Researcher: The target is a cupin from Bacillota, possibly a single domain of the protein, and the binder is a nanobody.

Target sequence: MKITKIDLTRELPQETDFIFSEKPVQGARLGKSGNNLYICSPRRYKLYTDASDTVSFLEGSGHFKWARGEKDFTAGDTFLVQECGEYEINGACTFIVLRD

Starting nanobody: EVQLVESGGGVVQPGGSLRLSCAASGFTFSSSTLFWYRQAAGIERELIAYINSGGVSGNVDSVKGRFTISRDNSENTMYLQMNSLRAEDTGLYYCAREDILSNNPFGPRRSRHHWGQGTLVTVSS

Predicted structure:
């Protein structure tokens, strides 16, 4: 279970590429584009992976929390989240989750 | 049977370059997420780079600007181009594959991993 800061080699999808739900999900504005998620969260958003998520932060700051620890983030950071099970993204932020 | 076979390791002087290859078989290469890891003596394997099936790729900070991951789906081969090599890059380099067993982006995503045997890179003068 590991969260590793990485540098991406490709541009992120734009907000306009996502189709957003009408109702909040976990209090957040959630958009989908294929398997990718766009999340604008006011405080806390839970995710789950037994595989790999690429999480790229567009705005805000805060920290990840998972079974093995905590890790800070700020706008512009990108992380590879590997086999964490449930993990939390805490703080007001906007981020994209890239998934195969 | 899934197979991952690394090659291209060797002895090189600091500042030199090597290109590692990972030849893959036994799975649909073009739809897989692939990784390079390394293991230095006395240290657990550490992630170096990854590339997913959609072409999203990334490197850890310690190799930023020096290492480039790529894939050739027509040859079922992943590569790691290593430039400006340093002594601390010495180690056993593994390719790995993440096989996603469920495809629900809103629920549990289960996976399993397959590993190669590794190829040794030694950076010394």
């Amino acid at each position: 279970m590991k969260i590793t800061k990485i540098d991406l080699t490709r541009e992120l999808p734009q907000e306009t590429d996502f189709i957003f739900s009408e109702k909040p999900v976990q209090g957040a504005r959630l958009g989908k584009s294929g398997n990718n998620l766009y999340i604008c969260s006011p405080r806390r958003y839970k995710l789950y992976t037994d595989a790999s998520d690429t999480v790229s932060f567009l705005e805000g700051s805060g920290h990840f929390k998972w079974a093995r620890g905590e890790k800070d983030f700020t706008a512009g950071d990108t992380f590879l989240v590997q086999e964490c099970g449930e993990y939390e993204i805490n703080g007001a932020c906007t981020f994209i989750v890239l998934r195969d | 049977e899934v197979q991952l076979v690394e090659s291209g390791g060797g002895v090189v002087q600091p500042g030199g370059s090597l290109r590692l290859s990972c030849a893959a078989s036994g799975f649909t290469f073009s739809s897989s997420t692939l990784f390079w890891y390394r293991q230095a003596a006395g240290i657990e394997r550490e992630l170096i780079a990854y590339i997913n099936s959609g072409g999203v790729s990334g490197n850890v900070d310690s190799v930023k600007g020096r290492f480039t991951i790529s894939r050739d789906n027509s040859e079922n081969t992943m590569y790691l181009q290593m430039n400006s090599l340093r002594a601390e890059d010495t180690g056993l380099y593994y390719c790995a594959r993440e096989d996603i067993l469920s495809n629900n982006p809103f629920g549990p995503r289960r996976s399993r991993h397959h590993w190669g045997q590794g190829t040794l890179v030694t950076v010394s003068s």

Where is the site?

Modeller: It spans target strand residues such as D7, T9, K32, S52, T54 and L80, and loop residues such as R10, D50, R99 and D100. Numbering is sequential along each chain and follows no antibody scheme. All structures and shifts in binding here are computed predictions, not experimental observations.

Researcher: The starting design is our incumbent, the best so far. What does a step with S32A in CDR1 and G58A in CDR2 do?

Modeller: The modelled interaction gets much weaker. Binder S32 has no steady contact, while G58 grazes target I6, D7 and L8. A methyl group might crowd that stretch, but the variant has no reliable pose, and neither change can be singled out.

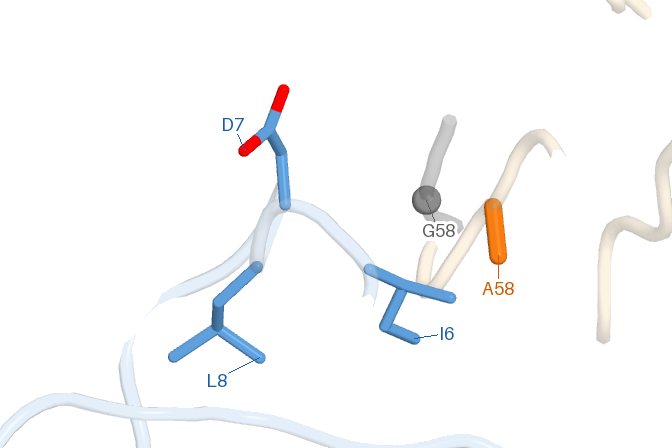
G58A beside target I6, D7 and L8, with the old side chain gray, the new one orange and target residues blue. Dashes in these pictures mark polar contacts in a single prediction; some don't hold up in repeat predictions, and the text doesn't count them.

Researcher: What about T33H in CDR1 with R109W in CDR3?

Modeller: That pair weakens the modelled interaction. Binder T33 hydrogen-bonds to target D100, and binder R109 pairs its backbone with target D50 and A51 while lying against R99. Bulky rings may fit these polar surroundings poorly, though their placement is uncertain.

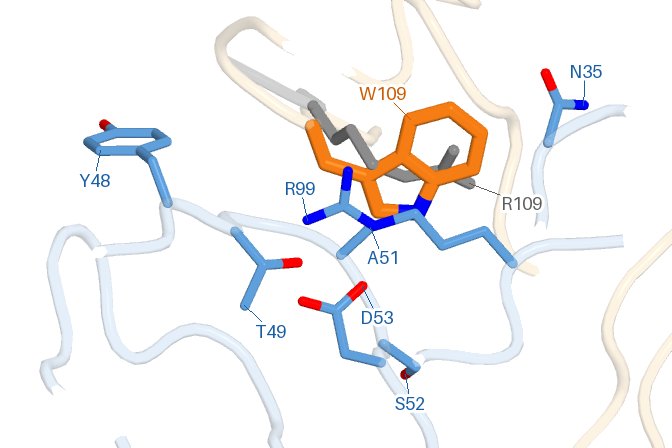
R109W among target residues including Y48, A51, D53 and R99.

Researcher: And S57I alone, in CDR2?

Modeller: Predicted binding stays about level, so the incumbent remains. Isoleucine keeps the backbone pairing with target T9 and replaces serine's other hydrogen bonds there with packing. Binder T33 and S53 each lose a hydrogen bond to target D100, so gains and losses may cancel.

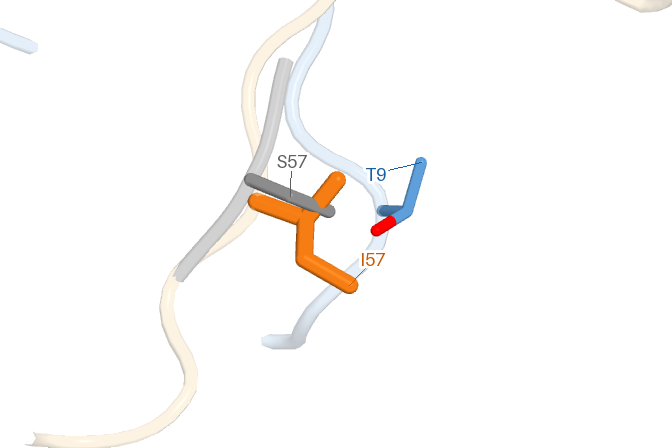
S57I next to target T9.

Researcher: How do N59D in CDR2 and R109I fare?

Modeller: The modelled interaction is weaker, with no dependable pose. Binder N59 pairs its backbone with target D7, so aspartate could bring two negative charges together. Isoleucine at 109 also lacks arginine's reach and polar tip. Either could be responsible.

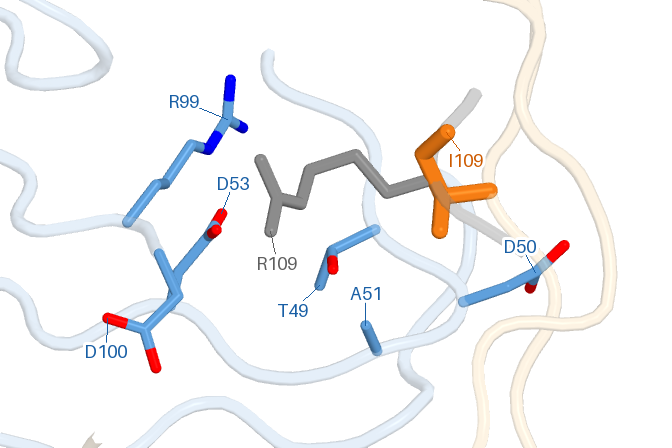
R109I laid onto the earlier design's pose, near target D50, A51, R99 and D100.

Researcher: What happens with F35Y in CDR1?

Modeller: It greatly weakens the modelled interaction. Binder F35 only brushes target S52, L80 and Q82, yet one added hydroxyl leaves the complex without a trustworthy pose. I infer that the hydroxyl lacks either room or a hydrogen-bond partner.

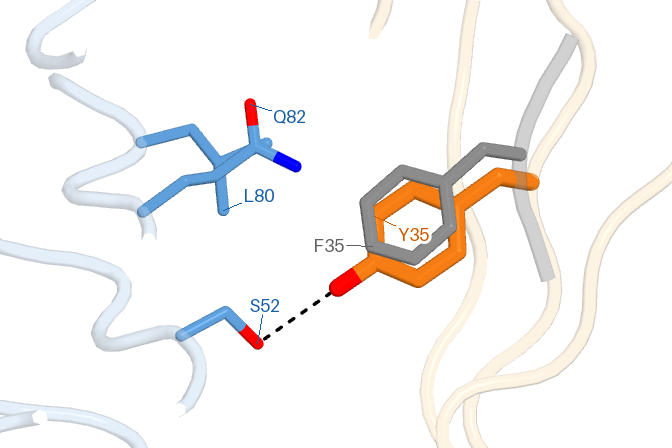
F35Y with target S52, L80 and Q82.

Researcher: And E98D with G107A, both in CDR3?

Modeller: Predicted binding weakens. Binder E98 rests against target A51 and S52, hydrogen-bonding to the serine's side chain and backbone, and binder G107 skims target Y48. Aspartate may be too short, or alanine may restrict the loop, but the new geometry is unresolved.

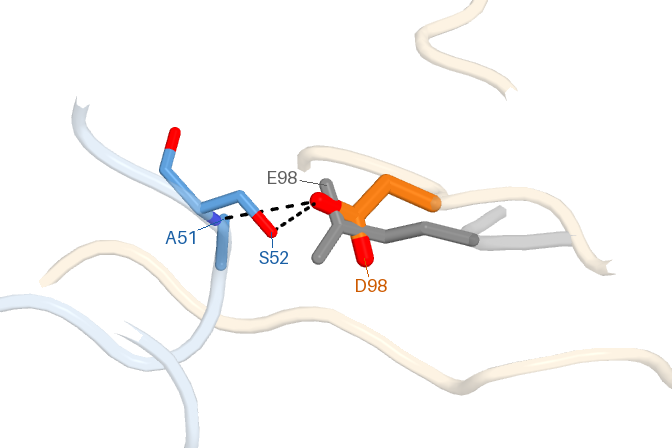
E98D beside target A51 and S52.

Researcher: What of S53Y in CDR2 with P108V in CDR3?

Modeller: This step gives a weaker modelled interaction and an uncertain pose. Binder S53 hydrogen-bonds to target D100, and binder P108 sits against target Y48. Tyrosine could be too large for serine's place, while valine gives up the ring that constrains proline's backbone.

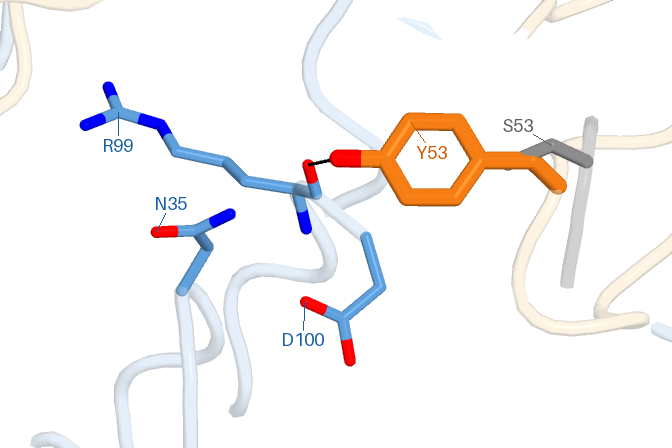
S53Y near target N35, R99 and D100.

Researcher: Suppose V56T and S57I come together in CDR2.

Modeller: The modelled interaction gets stronger, and both changes enter the incumbent. Binder position 56 trades packing against target L98 for a hydrogen bond to target R10, threonine being shaped like valine but carrying a hydroxyl. Binder I57 keeps the backbone pairing with target T9, though some contacts to target D100 go. Since S57I alone is neutral, V56T probably supplies the gain, possibly with its neighbour's help.

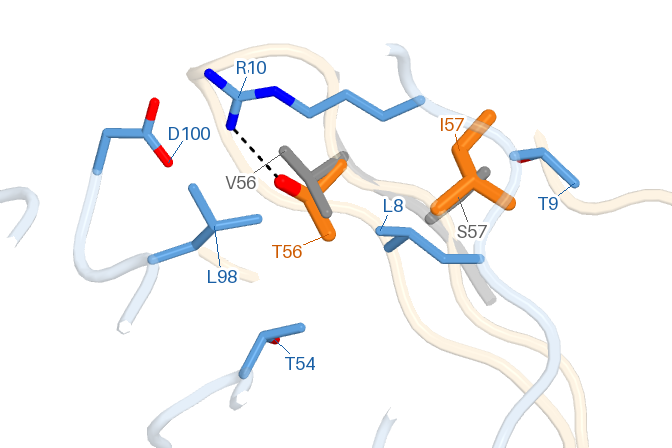
V56T and S57I among target residues including T9, R10, T54 and L98.

Researcher: From there, what do G58A and N59Y do?

Modeller: They make the modelled interaction weaker. The alanine packs against target I6 and L8, and the tyrosine keeps the backbone pairing with target D7 while leaning on T9. Binder T56 also gains packing against target R10. These added contacts don't explain the loss.

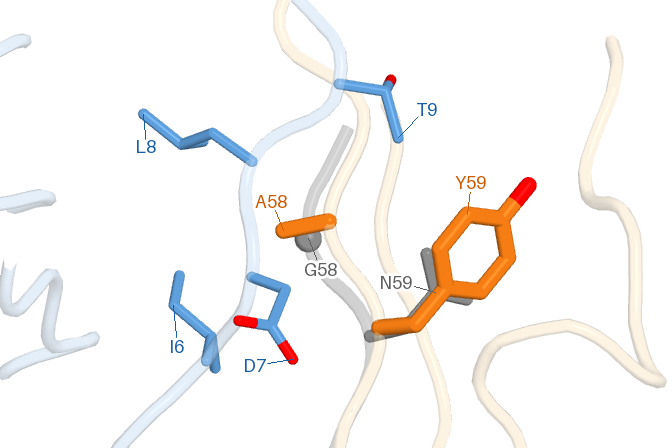
G58A and N59Y along target I6, D7, L8 and T9.

Researcher: How about I57T with E98Q?

Modeller: Predicted binding falls sharply, and no pose is convincing. Binder I57 holds target T9 through its backbone, which threonine could also do. Glutamine removes the charge from the group that bonds to target S52, making E98Q the likelier cause, although it isn't isolated.

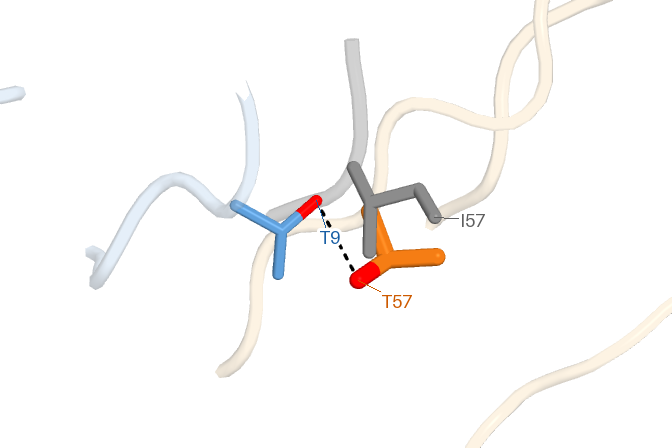
I57T beside target T9.

Researcher: And N52T in CDR2 with F106E in CDR3?

Modeller: The modelled interaction becomes much stronger, making this the incumbent. Binder F106 simply lies against target K32, whereas glutamate keeps that packing, adds a salt bridge to the lysine and reaches target L30. Binder T52 retains a hydrogen bond to the backbone of target D100 but loses the one to its side chain. The charge pairing is a plausible explanation, but the gain belongs to both changes together.

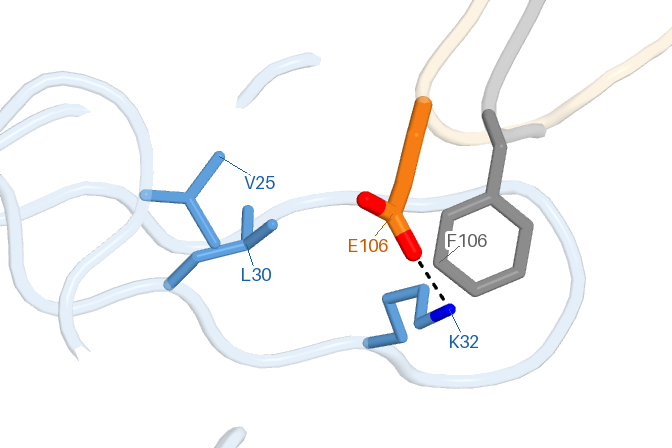
F106E with target V25, L30 and K32.

Researcher: What follows from R110A and H113Y in CDR3?

Modeller: A far weaker modelled interaction. Binder R110 forms a salt bridge with target D50 and both packs against and hydrogen-bonds to target Y48; alanine offers only a backbone bond to D50. At binder 113, tyrosine leaves histidine's partner, target E83, for target S52. Binder E106 also loses its hold on target L30 and K32, suggesting that the disturbance spreads along the loop.

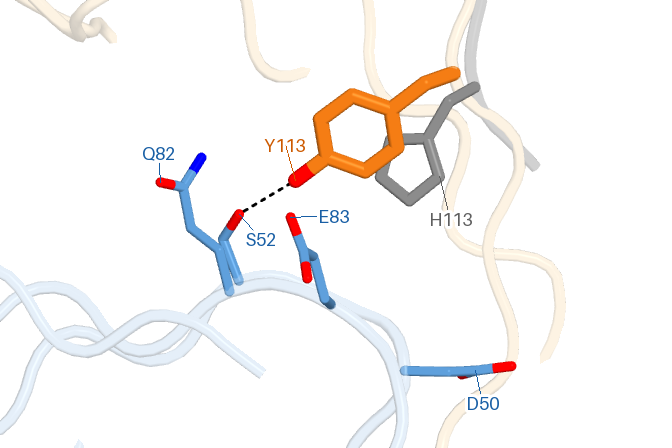
H113Y near target D50, S52, Q82 and E83.

Researcher: What if F35Y is paired with G54K in CDR2?

Modeller: The modelled interaction weakens greatly, with no credible pose. Binder G54 lightly touches target R10 and D100, so lysine would meet both charges. F35Y is costly alone in the starting design and could account for this without the lysine.

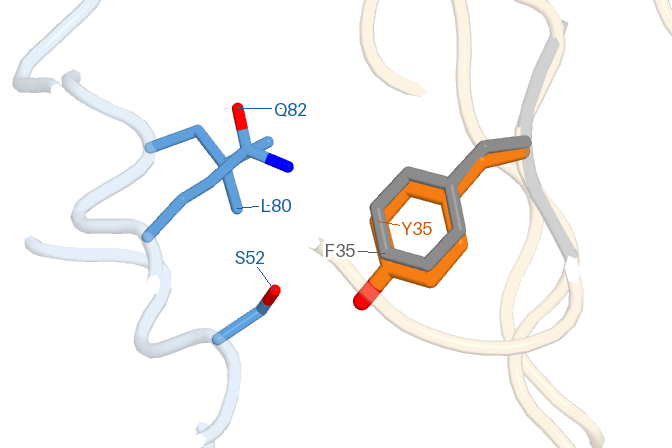
F35Y laid onto the earlier design's pose, beside target S52, L80 and Q82.

Researcher: And G54K with R109D?

Modeller: Again the modelled interaction is much weaker. In the incumbent, binder R109 makes a salt bridge with target D53 and bonds to the target backbone at D50, S52 and R99. Aspartate might ease repulsion from target R99, but would face the negative D53. The pose is unsettled, and G54K may contribute.

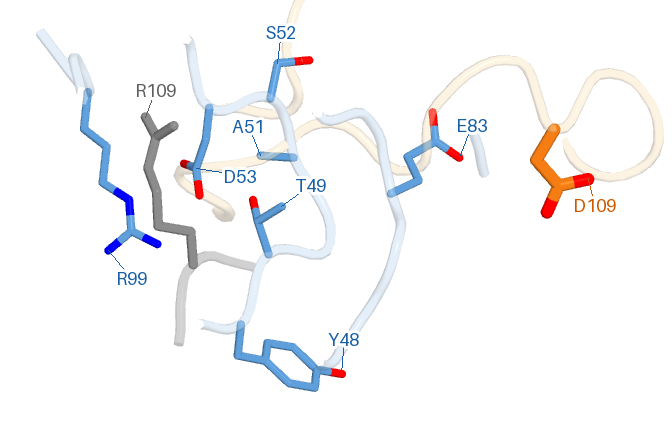
R109D laid onto the earlier design's pose, near target A51, S52, D53 and R99.

Researcher: What does F35Y do by itself in this incumbent?

Modeller: Predicted binding drops steeply here too. Phenylalanine's light contact with target S52, L80 and Q82 again gives way to an unreliable pose. A residue can evidently make little contact and still tolerate little change.

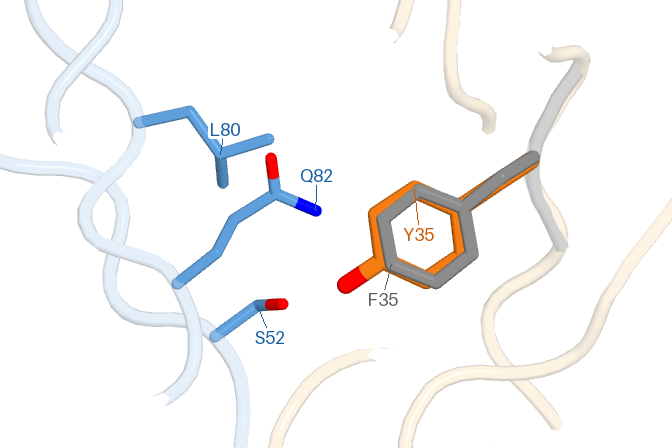
F35Y superimposed on the earlier design's pose, with target S52, L80 and Q82.

Researcher: How does D99E in CDR3 fare?

Modeller: It strengthens the modelled interaction and joins the incumbent. Neither acid has a steady target contact, and binder framework residue L47 loses its packing against target L80, so the contacts don't explain the gain. The longer side chain might influence the loop's shape.

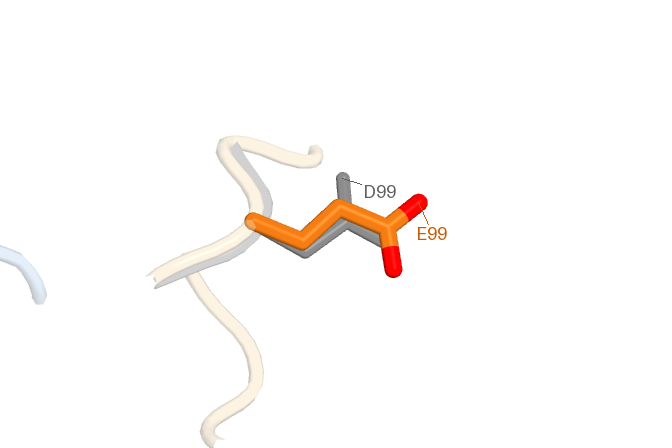
D99E, with no target residue close enough to be drawn.

Researcher: What about Y50F and S53R in CDR2?

Modeller: Together they leave the modelled interaction far weaker. Phenylalanine keeps tyrosine's packing against target I6 and L80 but cannot hydrogen-bond to target T54. The arginine merely grazes target N35 and D100. Binder T52 loses its bond to target D100, and binder T56 shifts its packing from target T54 to R10. The missing hydroxyl may matter, but so may the arginine's bulk.

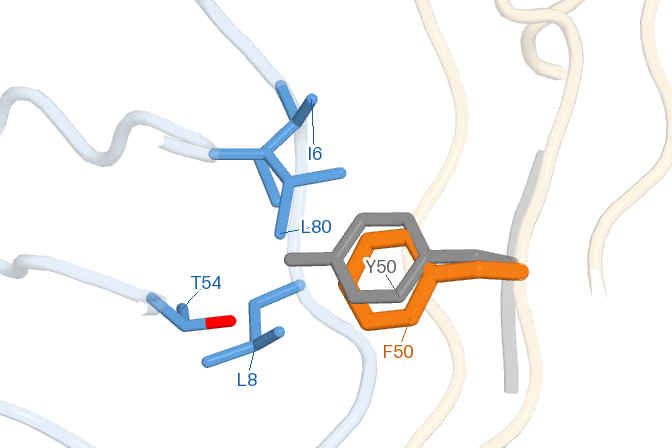
Y50F with target I6, L8, T54 and L80.

Researcher: And S53K with P105Y in CDR3?

Modeller: The modelled interaction gets weaker. Lysine, like the serine it replaces, hardly reaches target D100. Tyrosine packs against and hydrogen-bonds to target N35, but proline's backbone bond to target R99 disappears. Binder T56 gains packing against target R10. Proline's bond and rigidity may be worth more than the new contacts, or a large residue at binder 53 may be unfavorable.

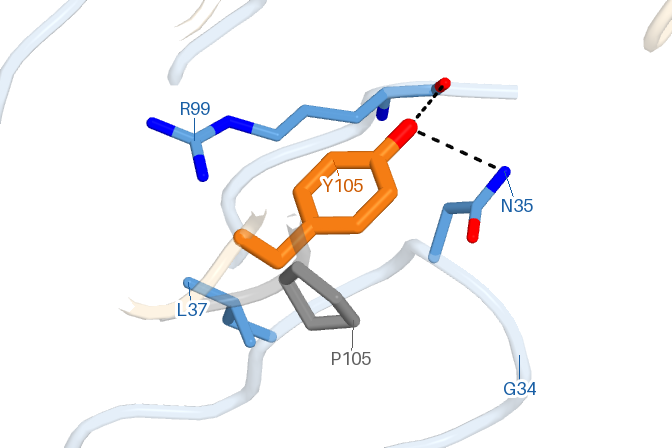
P105Y near target G34, N35, L37 and R99.

Researcher: Which design ranks best overall?

Modeller: The one carrying N52T, V56T, S57I, D99E and F106E. Its modelled interaction is much stronger than the starting design's, and its interface is predicted with confidence.

Its sequence: EVQLVESGGGVVQPGGSLRLSCAASGFTFSSSTLFWYRQAAGIERELIAYITSGGTIGNVDSVKGRFTISRDNSENTMYLQMNSLRAEDTGLYYCAREEILSNNPEGPRRSRHHWGQGTLVTVSS

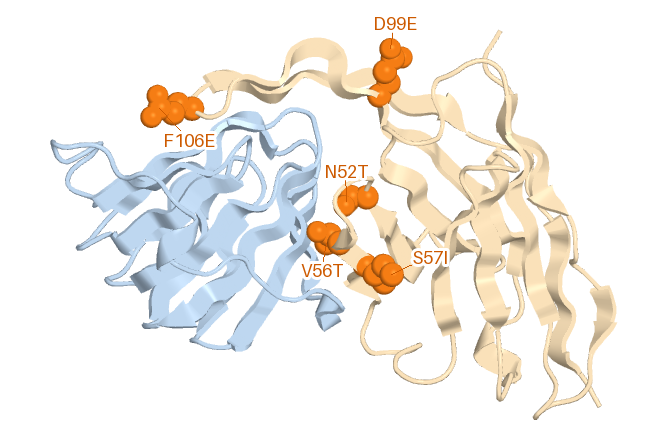
The whole final complex, with the target pale blue, the binder pale orange and side chains that differ from the start as orange spheres.

Researcher: So what does this target want from a binder?

Modeller: The predictions favor backbone pairing supported by well-matched polar side chains. In CDR2, binder positions 57 and 59 pair with target T9 and D7, and 57 accepts serine or isoleucine. Binder Y50 provides a ring for target I6 and L80 and a hydroxyl for T54, while small polar threonines at binder 52 and 56 reach target D100 and R10. From the framework, Y37 and K64 meet target Q82 and D7.

In CDR3, they favor glutamate at 98 for target S52, glutamate at 106 for target K32, arginine at 109 for target D53 and histidine at 113 for target E83. They also favor keeping binder R110 and the prolines at 105 and 108, and having glutamate at 99.

The clearest thing to avoid is tyrosine in place of binder F35. With less certainty, because those changes come in pairs, the predictions also disfavor large residues at binder 53, alanine at 58, removing the hydroxyl at 50, and replacing E98 or R109.